# Antibody swaps against an XRE family transcriptional regulator

The target is an XRE family transcriptional regulator from the Sinorhizobium/Ensifer group.

Target sequence: MSFKKNLNKASDATPSRVSIGAAVKRSRESHGYTVDEMSVTTGLTETEISKVELGADTDPVKLQRIASALQVSPAAFTATR

Starting antibody Fv, with heavy chain (HC) and light chain (LC) each numbered sequentially: VH: QVQLVQSGAEVKKPGASVKVSCKASGYTFTSLEANWMRQAPGQGLEWMGWIISDSDPGTYADKFQGRVTFTLDTSISTAYMELSRLRSDDTAVYYCARNGVGPSPFRFLFEIWGQGTLVTVSS VL: DVVMTQSPLSLPVTLGQPASISCRSSQSLLLSKGNIVLHWYLQKPGQSPQLLIYLASNRASGVPDRFSGSGSGTDFTLKISRVEAEDVGVYYCMQSHSRQVTFGQGTKLEIK

Predicted complex (target, then binder):
Amino acid sequence: MSFKKNLNKASDATPSRVSIGAAVKRSRESHGYTVDEMSVTTGLTETEISKVELGADTDPVKLQRIASALQVSPAAFTATR
Amino acid sequence: QVQLVQSGAEVKKPGASVKVSCKASGYTFTSLEANWMRQAPGQGLEWMGWIISDSDPGTYADKFQGRVTFTLDTSISTAYMELSRLRSDDTAVYYCARNGVGPSPFRFLFEIWGQGTLVTVSS
Amino acid sequence: DVVMTQSPLSLPVTLGQPASISCRSSQSLLLSKGNIVLHWYLQKPGQSPQLLIYLASNRASGVPDRFSGSGSGTDFTLKISRVEAEDVGVYYCMQSHSRQVTFGQGTKLEIK
């Protein structure tokens, strides 16, 4: 719900933690992976992945692990236009 | 074709440390990762852990936690494994390995292996 | 840790005959969408291991059709329909379902 309202703010130059988490979630889902599949591929717990996707955790090491599992650059999660 | 080339055999005394290198060559990757395995003489394979980036402190198998450190130097496409406080039962061939090049979404599919580095620990 | 148990540990086989290697995990290796994070490696004499089968049933690149993998949950099988001399070596199953990757003890296949 609040994520939709932040879409108008997504036109700003600086990504929010929620925007980063949403990009991670979208990327995982576009590759067709469940959270448990991502967990085994990254070595992160399901809880850790969920916190990243909610924007509660933006640890660069965790973002790098997820990006590597998806074979994308971690910059893909932080890109603004 | 991607290759992993490891440093040469080493002979160490108990209590010393060893640092094994693993240089990647061939295809340019979006990330440099390394898994480390070892194999004691006449024994099976044992996973020691893995590292995915320069800033990653590494993930270590419980047995090796506190004695092994993985590092990457992406500027020279080289991974390192350092094992400290060596004992005679650390005598083994040490392997680096990684996923192959391509769109596989799963890690720990070790398609590319180094040639192995024999580390002998003896008095 | 997930314990991987292979049988037999030693497998003498007549050239041209089938071979079958069993691997059992102490926990299910099944993920929610049906993928099974169980892999097989072959280590030929004097060589590094090579990936043979991944996700229980998929042959790695360049692996001949005579190799097949199957199983579900906790019980897995690697089959060789007709053993050739080049198949000699030690076969390992490996799980990557847990955060502590573990191998089976290995099965040494020999031509008798």

Every structure and every effect on binding described here is a computational prediction, not a measurement.

## LC CDR3 and HC CDR2

Step 1. LC S98 has no steady contact with the target. What happens with a swap of S to E at position 98?

Prediction: The modelled interface is essentially unchanged, and the parent sequence, meaning the best design so far, keeps S98. E98 finds no steady partner either, so its charge probably has little to act on.

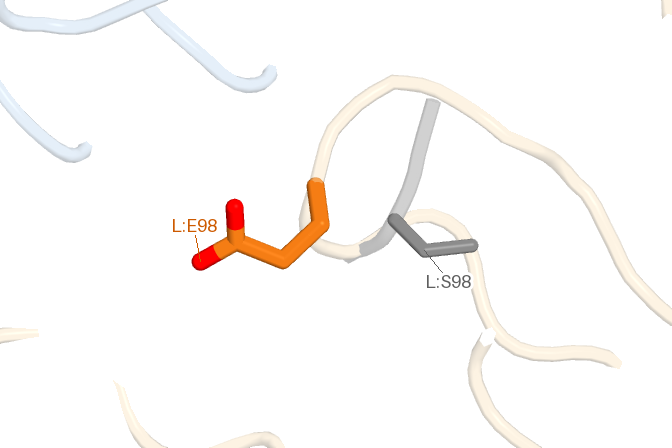
LC S to E at position 98, with the old side chain gray and the new one orange; target residues, blue in close-ups, are too distant to be drawn here. These views use one predicted model apiece and draw its polar contacts as dashes; the description keeps to bonds found in a majority of the models.

Step 2. LC R99 lies against target G43 and T45 and hydrogen-bonds to the G43 backbone. How does R to H at position 99 fare?

Prediction: The swap is predicted to be tolerated, but is not kept. H99 rests against target G43, L44 and T45 without the hydrogen bond, which suggests that this bond is dispensable.

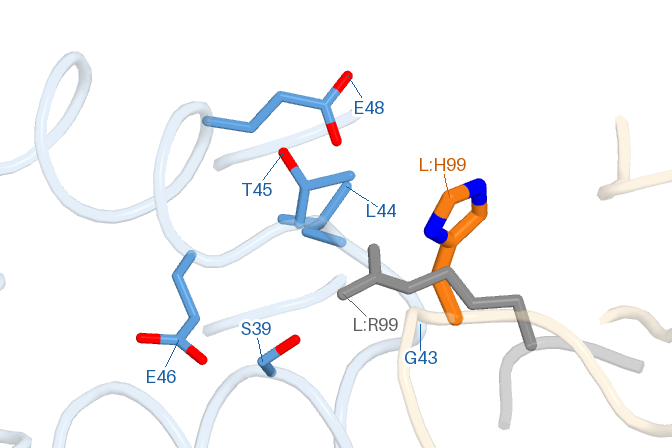
LC R to H at position 99, with target residues including G43, L44 and T45.

Step 3. HC S53, in CDR2, sits against target Q64. What does S to T at position 53 do?

Prediction: Predicted binding stays about level, and S53 remains. T53 only grazes target Q64 and S68, while HC S55 gains a hydrogen bond to Q64. These small changes may cancel.

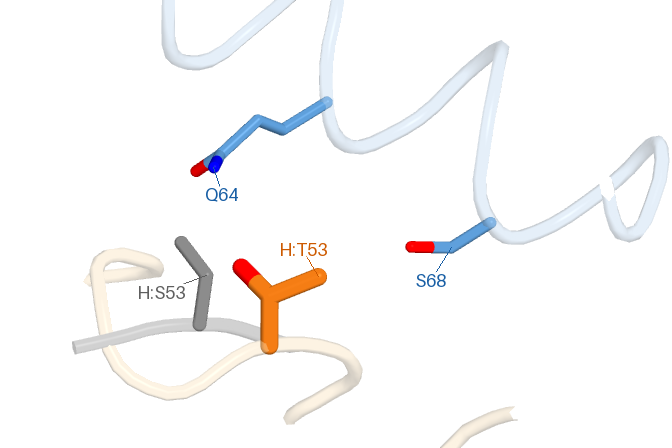
HC S to T at position 53, beside target Q64 and S68.

Step 4. LC R99 still contacts target G43 and T45. What follows from R to G at position 99, which removes the side chain?

Prediction: The modelled interface improves, and G99 enters the parent sequence. It only brushes target S39, V40 and G43. Elsewhere, LC V37 now meets target V40, and HC I52 loses contact with target R65. Since histidine makes no difference and glycine helps, less bulk or a freer backbone may let the LC settle against V40.

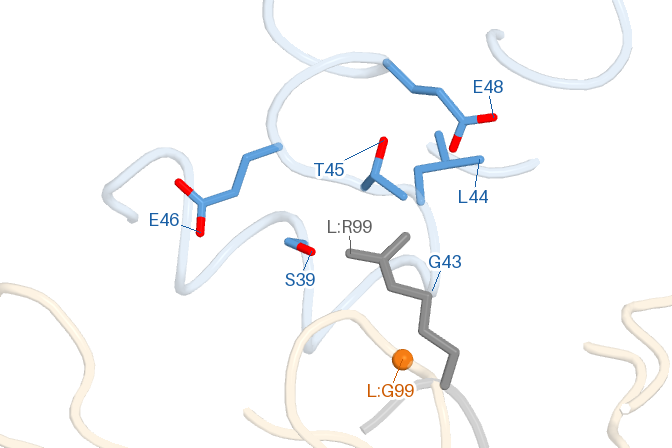
LC R to G at position 99, with target residues including S39, G43 and T45.

## The HC loops around target T41 and R65

Step 5. HC G58, in CDR2, lightly touches target R65. What is the effect of G to E at position 58?

Prediction: The design is predicted to bind far worse, so G58 stays. The variant cannot be placed reliably on the target, leaving no contacts to interpret. An acid near arginine looks attractive, but the loop may need glycine's small size or unusual backbone angles.

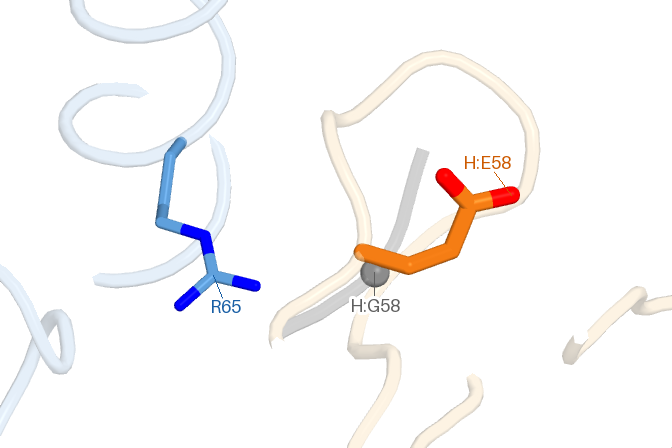
HC G to E at position 58, with the variant laid onto the earlier design's pose near target R65.

Step 6. HC R107, in CDR3, leans on target T41. How does the interface respond to R to M at position 107?

Prediction: The modelled interface deteriorates, and the swap is dropped. M107 still leans on T41, so the contacts do not explain the loss. Arginine's charged, hydrogen-bonding tip may supply something that a nonpolar chain cannot.

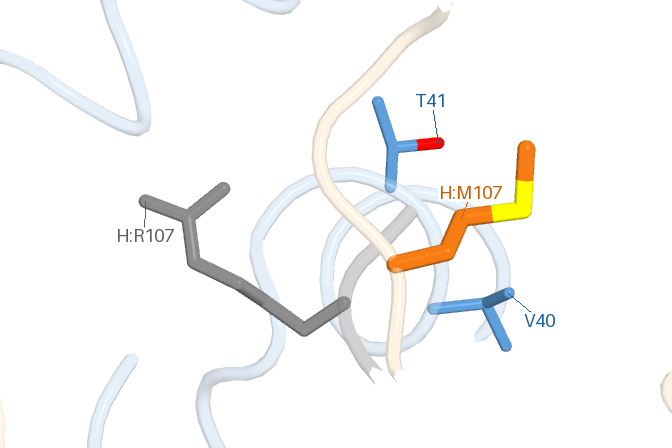
HC R to M at position 107, with the old binder laid onto the new pose beside target V40 and T41.

Step 7. HC W50, in CDR2, rests against target T42 and R65. What comes of W to Y at position 50?

Prediction: This swap is predicted to be severely damaging, and W50 is retained. No trustworthy binding arrangement emerges. Aromatic character alone seems insufficient, and the breadth and shape of tryptophan's fused rings may matter.

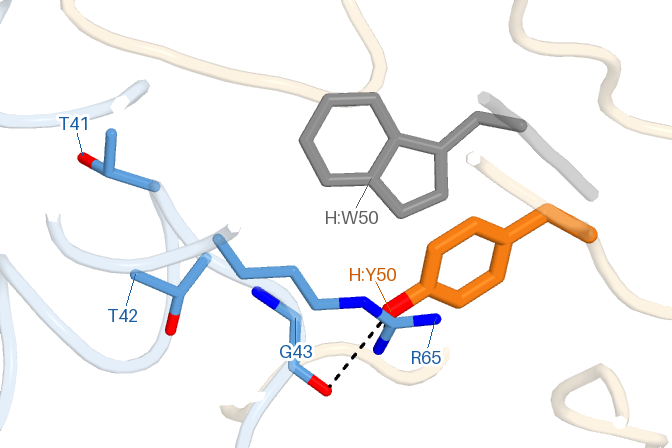
HC W to Y at position 50, with target T41, T42, G43 and R65.

Step 8. HC I52 contacts target S68 and A69, while HC E111, in CDR3, has no steady target partner. What happens when I to F at position 52 and E to D at position 111 come together?

Prediction: The pair is predicted to be advantageous, and both swaps join the parent sequence. F52 lies along target Q64, R65 and S68, while D111 makes no steady contact. HC S55 gains a hydrogen bond to target Q64, HC D56 gains packing against target V61, and HC R107 bonds to the target T41 backbone. The flat ring may cover the helix better, but this step alone cannot divide the credit.

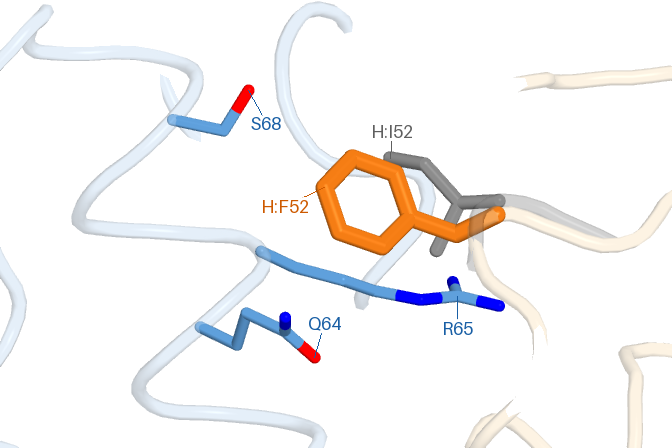
HC I to F at position 52, with the old binder laid onto the new pose beside target Q64, R65 and S68.

Step 9. HC F52 now spans target Q64, R65 and S68. With HC D111 left in place, what does F to I at position 52 do?

Prediction: The variant is predicted to bind worse, so F52 stays. I52 reaches only R65, HC D56 loses its packing against target V61, and HC R107 loses a hydrogen bond to target S68. This isolates a benefit from phenylalanine, probably its broader coverage of the helix. Whether D111 adds anything remains open.

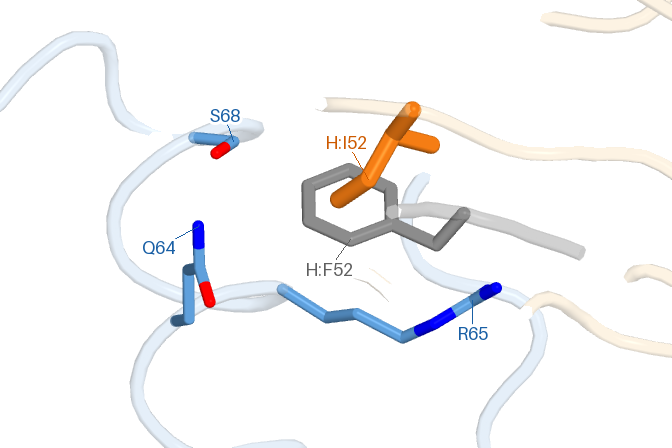
HC F to I at position 52, facing target Q64, R65 and S68.

## Around target V40 to G43 and V61 to R65

Step 10. LC S96, in CDR3, just reaches target V40. How does S to G at position 96 turn out?

Prediction: The modelled interface deteriorates, and the parent sequence keeps S96. G96 still grazes V40, but the HC P105 backbone loses a hydrogen bond to target T41. Serine may therefore act indirectly, by steadying the neighbouring HC loop.

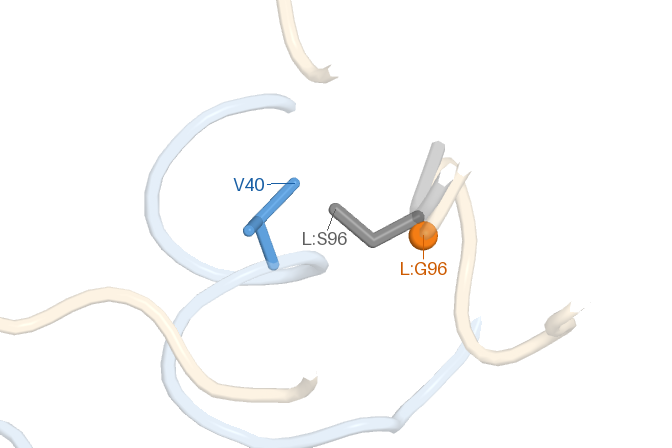
LC S to G at position 96, near target V40.

Step 11. HC W50 contacts target T42 and R65. What results from W to K at position 50?

Prediction: Lysine is predicted to be damaging and is not adopted. It merely skims target V40 through G43, and other contacts shift. HC F52 trades target Q64 for T42, HC S104 replaces HC P105 against target Y33, HC R107 meets target Q71, and HC D56 leaves target V61. With tyrosine also unfavorable, the likely requirement is tryptophan's large, rigid surface to seat the HC.

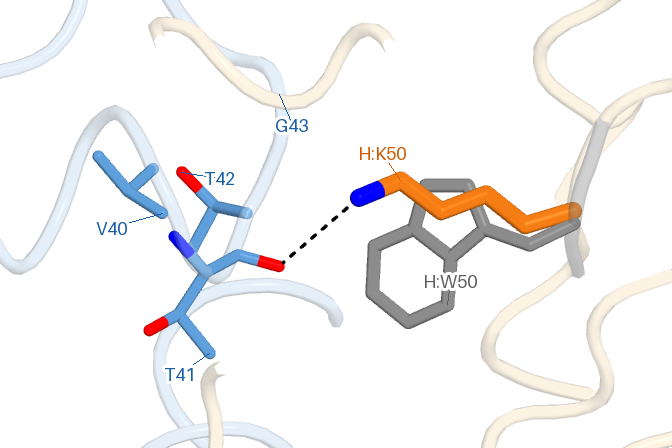
HC W to K at position 50, with the old binder laid onto the new pose beside target V40, T41, T42 and G43.

Step 12. HC T59, in CDR2, hydrogen-bonds to target R65. What does T to E at position 59 bring?

Prediction: The design is predicted to bind worse, and T59 remains. E59 forms no salt bridge with R65 and only brushes target G43, while HC S55 loses its bond to target Q64. Threonine's short reach apparently places its hydroxyl well, and an opposite charge seems no substitute for that geometry.

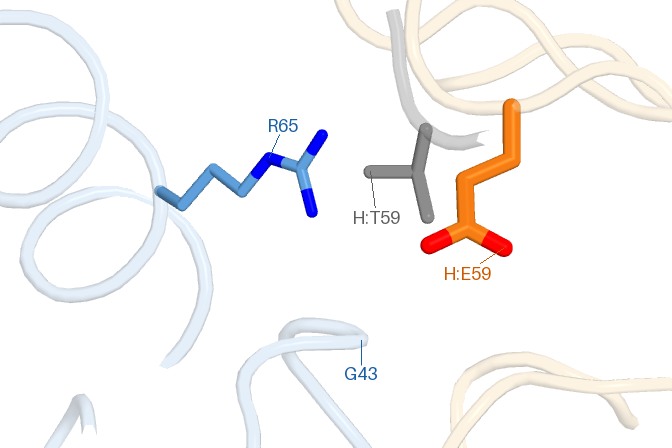
HC T to E at position 59, with target G43 and R65.

Step 13. HC F108, in CDR3, sits against target G43. What is the outcome of F to W at position 108?

Prediction: The swap is predicted to be damaging, so F108 is kept. W108 presses against target V40 and hydrogen-bonds to its backbone, but the G43 contact goes, as does the bond from LC S32 to target T34. The larger ring may gain its local contacts by disturbing the wider fit.

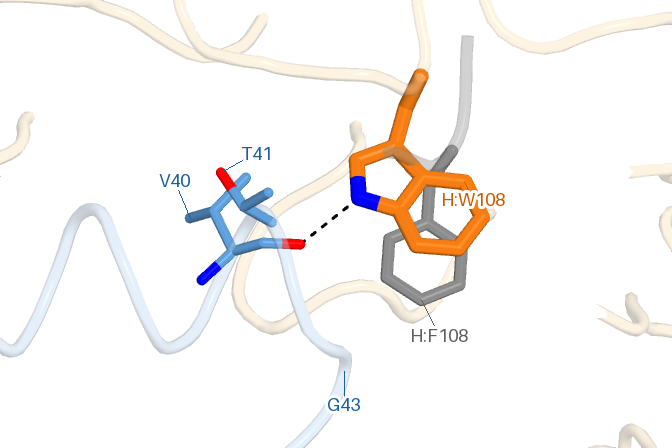
HC F to W at position 108, with target V40, T41 and G43.

Step 14. HC P57, in CDR2, makes glancing contact with target V61. How does P to Q at position 57 fare?

Prediction: The modelled interface deteriorates sharply, and P57 stays. Without a dependable pose for the variant, the cause is uncertain. Proline restricts the backbone and may hold the loop so that HC D56 and T59 face target R65.

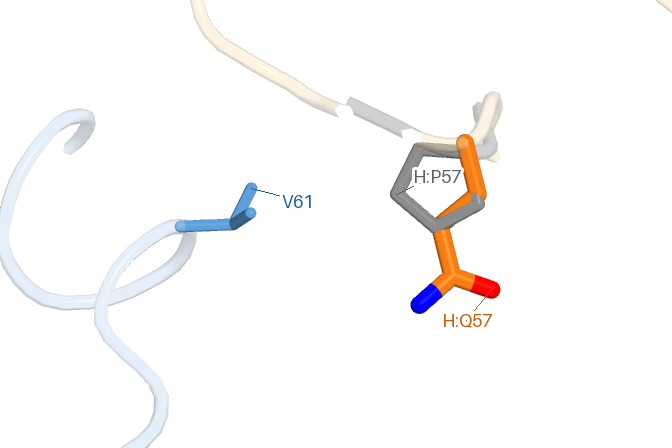
HC P to Q at position 57, with the variant laid onto the earlier design's pose near target V61.

## The LC loops along target T34 to E46

Step 15. In the current parent sequence, LC S98 lightly touches target S39, V40 and L44. What follows from S to N at position 98?

Prediction: The design is predicted to bind better, and N98 is carried forward. It rests against target T45 and hydrogen-bonds to the target E46 backbone, probably because its amide reaches farther than serine's hydroxyl. Glutamate lacks that amide donor, though its neutral result comes from a parent sequence with LC R99, so the comparison is imperfect.

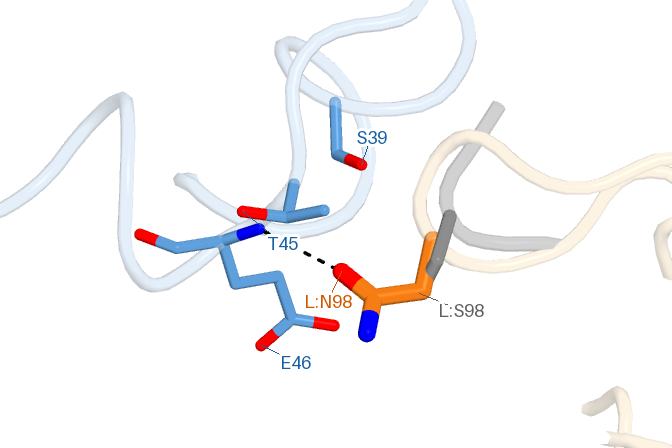
LC S to N at position 98, with target S39, T45 and E46.

Step 16. LC S32, in CDR1, hydrogen-bonds to target T34 and D36, and also bonds to D36 through its own backbone. What happens with S to I at position 32?

Prediction: Isoleucine is predicted to be tolerated without clear gain, so S32 remains. I32 keeps the backbone bond and packs against D36, while the LC G99 backbone gains a bond to target S39. These contacts may offset the loss of the hydroxyl.

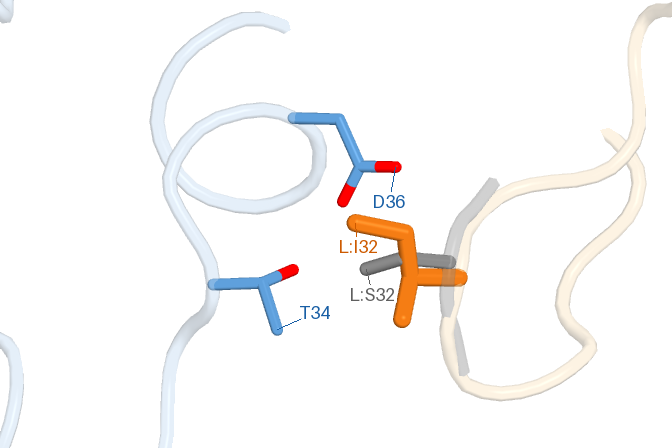
LC S to I at position 32, beside target T34 and D36.

## The whole interface

The best design is the one from step 15. It carries HC I to F at position 52 and E to D at position 111, plus LC S to N at position 98 and R to G at position 99. It is predicted to bind far better than the start, with moderate confidence in the modelled interface.

Final sequence: VH: QVQLVQSGAEVKKPGASVKVSCKASGYTFTSLEANWMRQAPGQGLEWMGWIFSDSDPGTYADKFQGRVTFTLDTSISTAYMELSRLRSDDTAVYYCARNGVGPSPFRFLFDIWGQGTLVTVSS VL: DVVMTQSPLSLPVTLGQPASISCRSSQSLLLSKGNIVLHWYLQKPGQSPQLLIYLASNRASGVPDRFSGSGSGTDFTLKISRVEAEDVGVYYCMQSHNGQVTFGQGTKLEIK

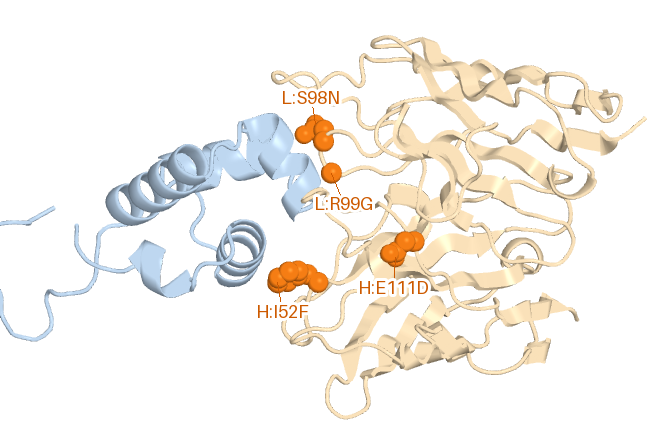
The final complex, with the target pale blue, the binder pale orange and the side chains that differ from the start as orange spheres.

Along the target helix from V61 to S68, the predictions favor broad aromatic rings flanked by short polar side chains. HC W50 spans target T42 and R65, and HC F52 covers target Q64, R65 and S68. Target R65 also takes a salt bridge from HC D56 and a hydrogen bond from HC T59, while HC S55 bonds to target Q64.

Around target V40 to G43, they favor arginine at HC 107 and phenylalanine at HC 108, with HC F106 and LC L31 and V37 giving V40 nonpolar partners. Near target T45 and E46, they favor asparagine at LC 98 beside glycine at LC 99. LC K33 contacts target G32, T34 and E37, and LC 32 accepts serine or isoleucine, both of which keep the backbone bond to target D36.

The predictions argue against replacing HC W50, enlarging HC F108, or placing glutamate at HC 58 or 59 simply because target R65 is near. They also favor keeping HC P57, HC G58 and LC S96, which touch the target only lightly but may shape the loops that carry the interface.